The surface this binder covers is an exposed, largely hydrophobic β-strand, together with the helices and loops flanking it, in tryptophan synthase from durum wheat (Triticum turgidum subsp. durum). The target sequence may represent just one domain of the enzyme.

Target: MLTEVIPELSCPIVLFTYYNPILKNGVRNFMAKIKQAGVHGLVVPDLPLEETTLLRSEATMHNIELVLK

Starting 82-residue minibinder: QSARERRRALIEKAYEEFEEKGYDEDIFVFQPLDSRRPVILIRIDKDADDLSEEFIKRLVREGRALLRRLVESGEPEFEAPQ

All structures here are predictions, and every binding outcome is computed from their interfaces rather than measured.

In the starting model, binder Ile40, Ile42 and Ile44 form backbone hydrogen bonds with target Pro12, Val14 and Phe16. The binder's first helix covers the side bearing target Val14 and Phe16, while its second lies over target Ile13 and Ala37. Each candidate is built on and compared with the baseline, the best design so far.

I40W replaces a strand isoleucine whose side chain rests on target Ile13. The substitution is predicted to destabilize the complex severely. No reliable binding arrangement emerges, so there are no new contacts to interpret, but the indole is plausibly too bulky to let the strands pair.

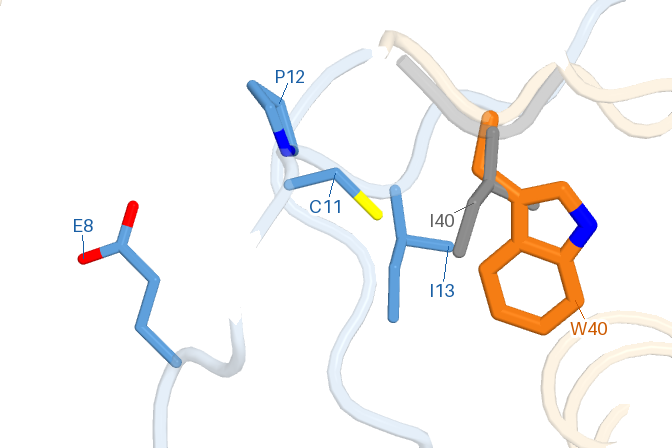
I40W beside target Glu8, Cys11, Pro12 and Ile13, with the old side chain gray, the new one orange and target residues blue. Here and below, any dashes link polar atoms that lie close in one sampled model; the text follows the consensus of the predictions, so the two can differ.

K46P alters the loop just past that strand, where the lysine leans on target Tyr18. Predicted binding is improved, and K46P enters the baseline. Proline keeps the tyrosine contact, while binder Arg7 gains a hydrogen bond to the backbone of target Asn63 and a salt bridge to target Glu65. The ring may hold the loop in a suitable conformation.

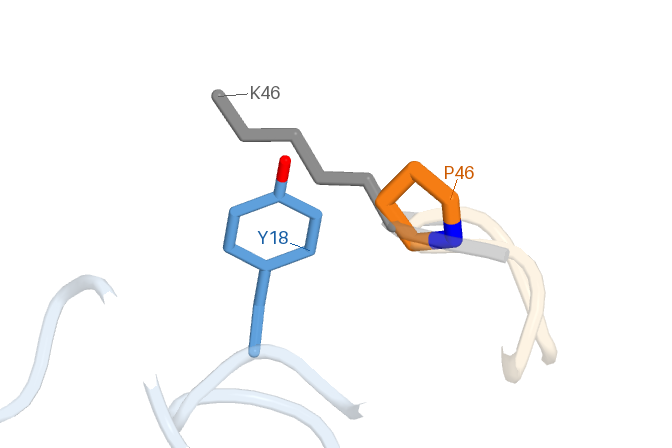
K46P next to target Tyr18.

S52A removes the hydroxyl from a loop serine that only grazes target Lys33. This candidate underperforms in silico. Alanine is equally peripheral, but binder Arg7 loses its hydrogen bonds to target Asn63, and binder Leu41 loses contact with target Val14. Serine might help cap the second helix, though the local contacts do not explain the result.

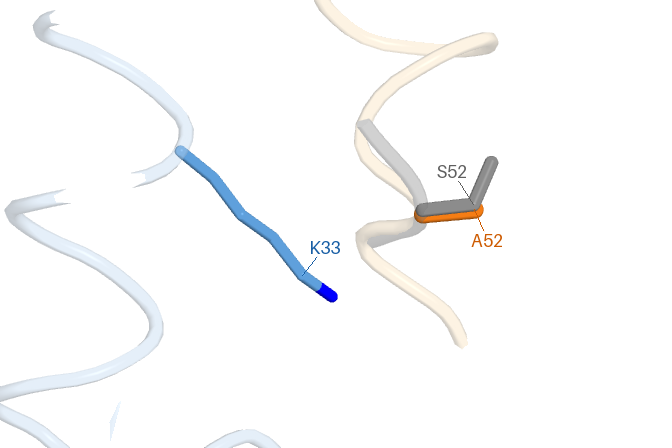
S52A near target Lys33.

P76V changes a loop proline with no persistent target contact. Predicted binding is essentially unchanged, so the baseline stands. Valine also stays off the interface, and the contacts gained and lost elsewhere appear to matter little overall.

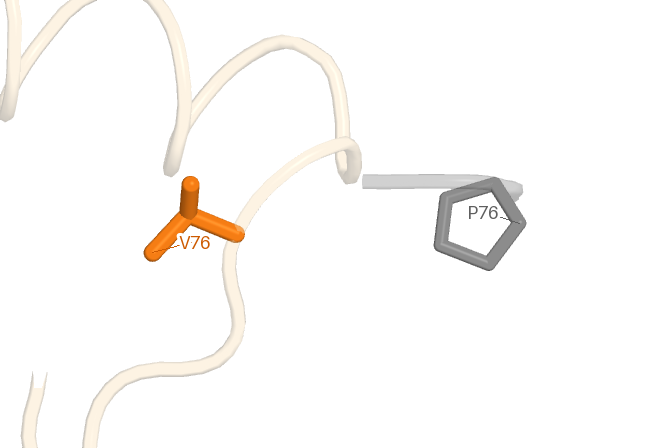
P76V, with the old binder superimposed on the new pose and no target residue close enough to draw.

I11F/P81A pairs a substitution in the first helix, where isoleucine touches target Val14, Glu65 and Val67, with one in the tail, off the interface. The pair is expected to enhance affinity, and both are carried forward. Phenylalanine retains target Val14 and Glu65 and reaches Pro12, His40 and Gly41, while the alanine makes no lasting contact. Binder Arg64 also gains hydrogen bonds to the target backbone, although binder Arg7 loses those to target Asn63. Broader coverage by the ring is an attractive explanation, but neither substitution is tested alone.

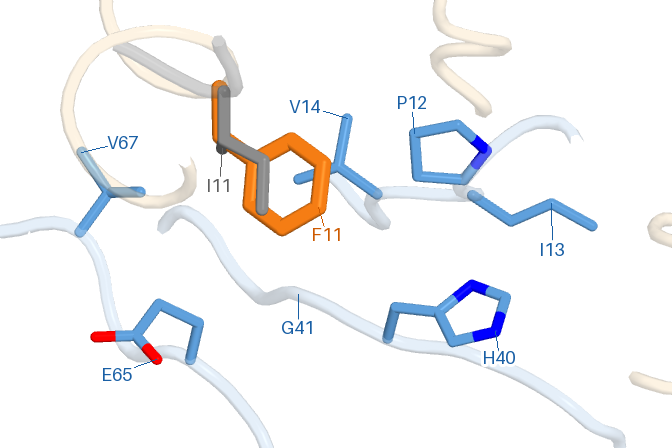
I11F among target Pro12, Val14, His40, Gly41, Glu65 and Val67.

I40M exchanges the isoleucine lying on target Ile13 for an unbranched side chain. Predicted binding is reduced. Methionine preserves that contact and the backbone pairing and adds target Cys11, which binder Pro38 no longer touches. Taken with the tryptophan result, this suggests that the site prefers a compact, β-branched residue, a shape well suited to strands.

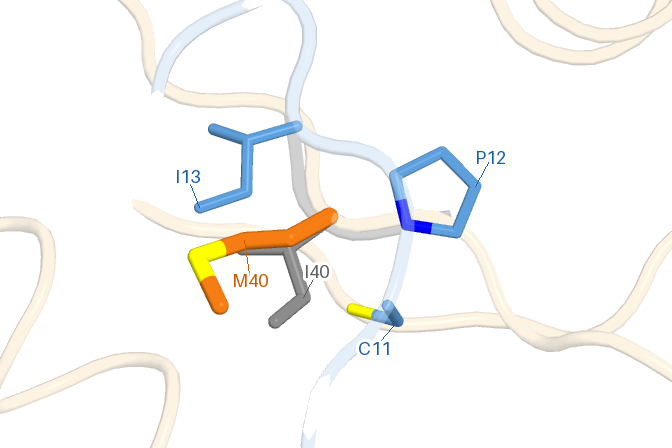
I40M against target Cys11, Pro12 and Ile13.

L41F acts on the opposite face of the binder strand, where leucine meets target Val14 and Phe16. It outperforms the baseline in silico and is retained. Phenylalanine keeps both partners and extends to target Val43, probably filling this hydrophobic patch more completely. Elsewhere, binder Arg7 recovers its hydrogen bonds to target Asn63, while binder Arg64 gives up those to the target backbone.

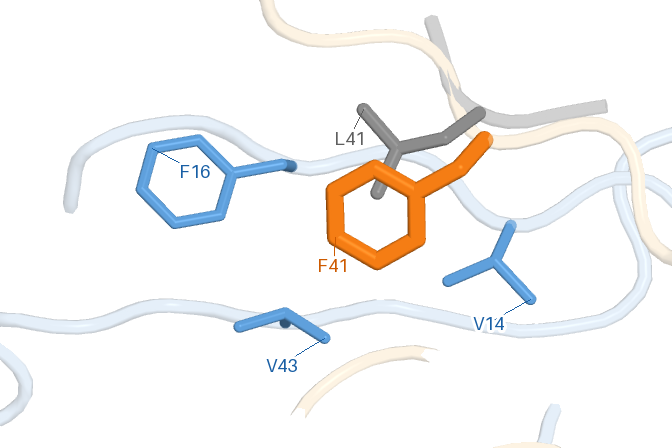
L41F with target Val14, Phe16 and Val43.

I42V trims one carbon from the central strand isoleucine, which contacts target Ile13 and Leu15. Expected affinity falls sharply. Valine maintains the backbone hydrogen bonds and still touches target Leu15, but no longer reaches Ile13. Strand pairing alone is apparently insufficient, and the shorter side chain may leave a cavity.

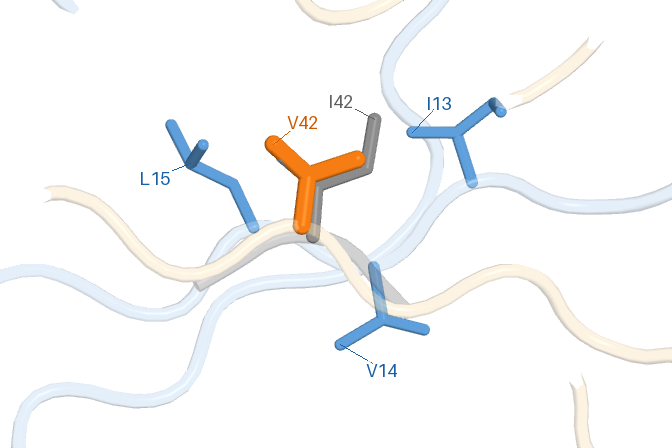
I42V opposite target Ile13, Val14 and Leu15.

A80P replaces a tail alanine that has no regular partner on the target. The candidate performs about as well as the baseline in silico and is not adopted. Proline finds no partner either, consistent with a position that contributes little to the interface.

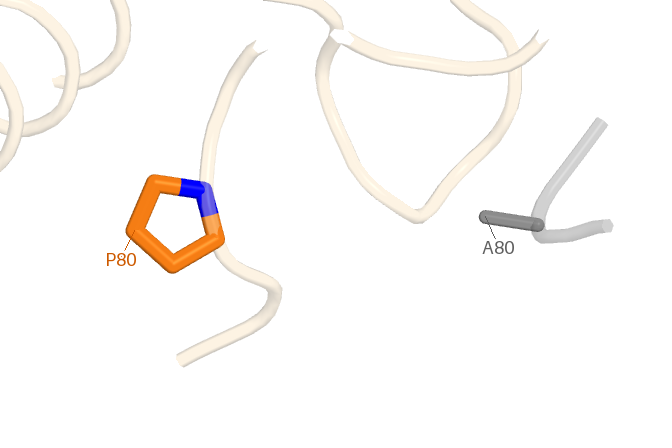
A80P, with the old binder overlaid on the new pose and no target residue within drawing range.

R64L substitutes a second-helix arginine lying against target Glu8 and Leu9. This is predicted to destabilize the complex. Leucine makes only glancing contact with target Glu8 and Ile13, so arginine's reach, and perhaps its charge near the glutamate, seems useful.

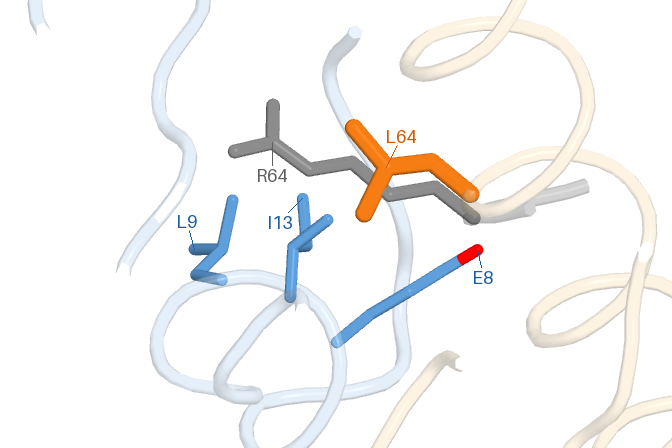
R64L near target Glu8, Leu9 and Ile13.

R64K/E77H changes the same arginine, beside target Glu8 and Leu9, along with a loop glutamate outside the interface. The combination underperforms in silico. Lysine merely brushes target Glu8, Leu9 and Ile13, and histidine remains unengaged. Positive charge alone may not replace arginine's packing, although an effect of E77H cannot be excluded.

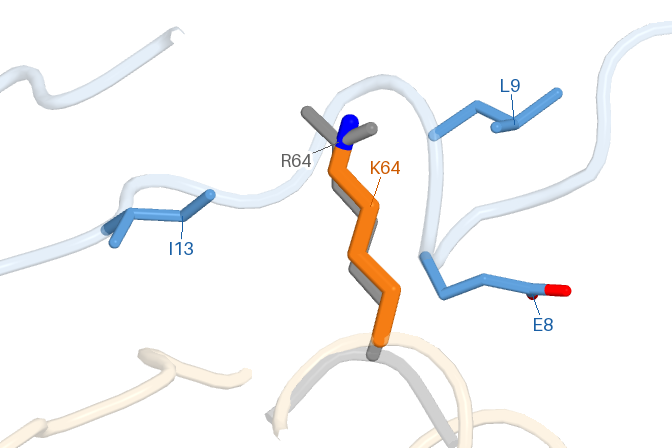
R64K alongside target Glu8, Leu9 and Ile13.

K57R swaps one basic residue for another where the second helix touches target Ala37. Predicted binding holds roughly level, and the baseline keeps lysine. Arginine makes the same contact, while binder Ile56 loses its own with that alanine. The guanidinium group appears to find nothing extra to engage.

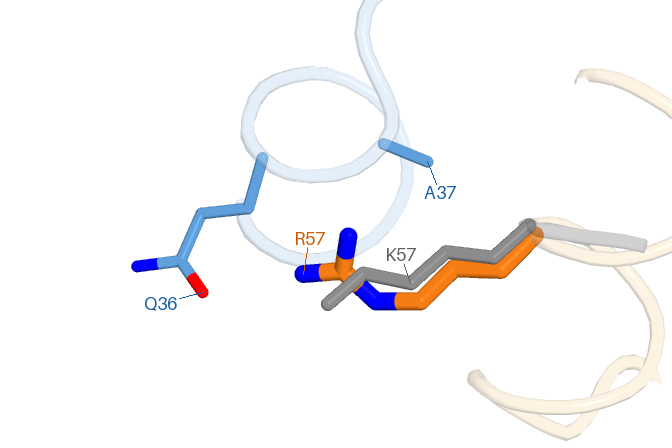
K57R by target Gln36 and Ala37.

I44S puts a small polar residue in place of the strand isoleucine nestled against target Leu15 and Thr17. It is expected to reduce affinity greatly. Serine keeps the backbone pairing with target Phe16 and even hydrogen-bonds to target Thr17, but that presumably cannot repay the lost hydrophobic packing.

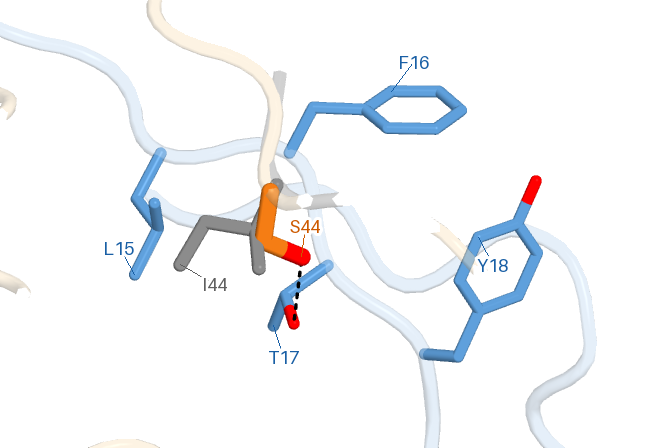
I44S facing target Leu15, Phe16, Thr17 and Tyr18.

R43I/R68Q replaces a strand arginine resting on target Phe16 and a second-helix arginine salt-bridged to target Glu8. Predicted binding is much reduced. Isoleucine still touches target Phe16, but glutamine disengages, and the salt bridge from binder Asp49 to target Lys24 disappears as another forms from binder Glu19 to target Lys69. Lost charge pairing is a plausible cause, though the two substitutions cannot be separated.

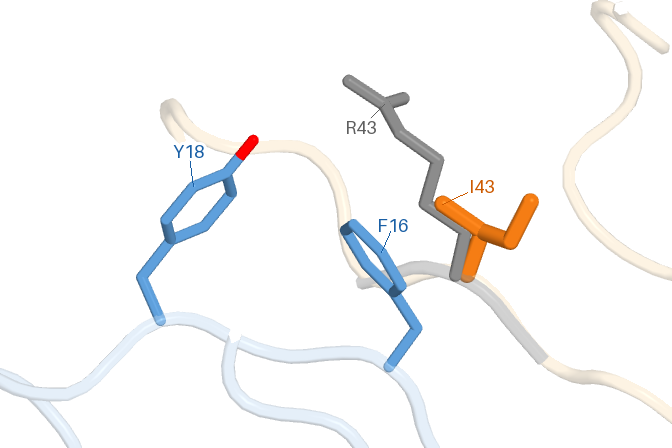
R43I beside target Phe16 and Tyr18.

F18M changes a first-helix phenylalanine that sits against target Phe16. In silico, it underperforms the baseline. Methionine keeps the same partner, so the contacts offer no clear explanation, but a flexible chain may cover the target's ring less well than another aromatic does.

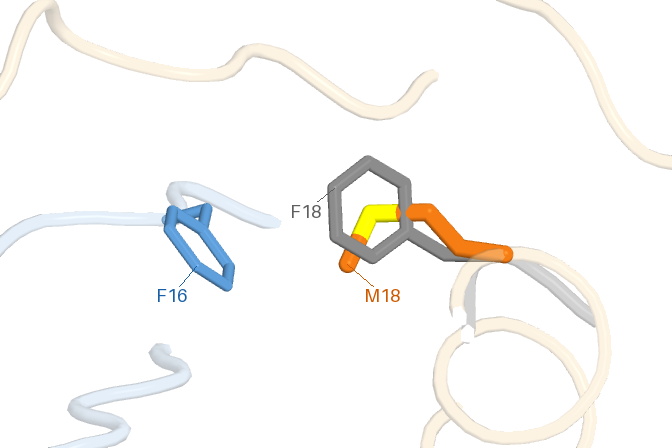
F18M next to target Phe16.

P38F replaces the proline leading into the binder's pairing strand, in contact with target Cys11. The complex is predicted to be less stable. Despite its size, phenylalanine only skims target Cys11 and Pro12, and binder Asp49 loses its salt bridge to target Lys24. Proline probably helps shape the approach to the strand.

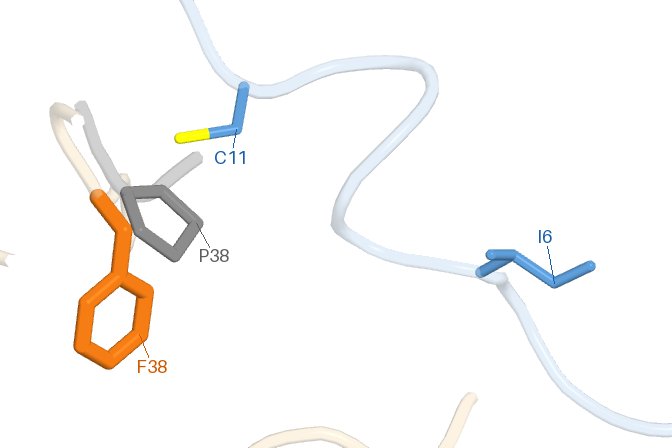
P38F near target Ile6 and Cys11.

The best design overall carries I11F/L41F/K46P/P81A. It far outperforms the starting binder in silico, and its interface is predicted with confidence.

Final sequence: QSARERRRALFEKAYEEFEEKGYDEDIFVFQPLDSRRPVIFIRIDPDADDLSEEFIKRLVREGRALLRRLVESGEPEFEAAQ

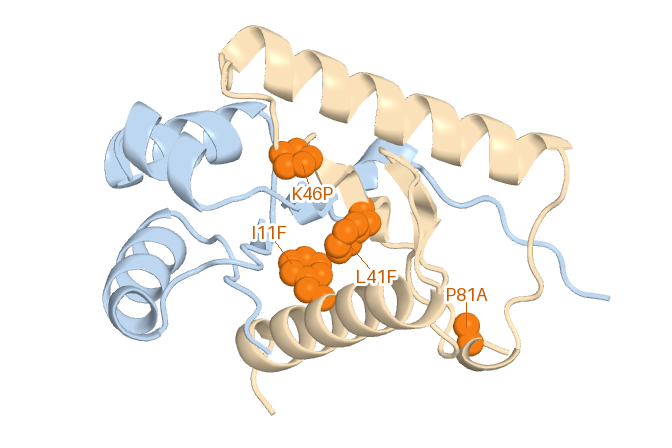
The whole final complex, with the target pale blue, the binder pale orange and side chains that differ from the start as orange spheres.

Against this target, the predictions favor a binder strand paired with the backbone from target Pro12 to Phe16, with close hydrophobic packing on both faces. On one face, isoleucines at binder positions 40, 42 and 44 fit against target Ile13, Leu15 and Thr17. On the other, binder Phe41 and Phe18 supply aromatic cover for the patch around target Val14, Phe16 and Val43, joined by binder Phe11, whose benefit is seen only together with P81A. The models also prefer prolines at binder positions 38 and 46, flanking the strand, and arginine at 64 near target Glu8. Binder Arg43 and Arg68 are best retained too, though their individual contributions are unresolved.

The predictions disfavor shortening, enlarging or adding polarity to the strand isoleucines in the ways tried here, even where backbone pairing survives, and they also disfavor removing the hydroxyl of binder Ser52. Single substitutions in the tail, or exchanging lysine for arginine at binder position 57, bring no appreciable predicted gain.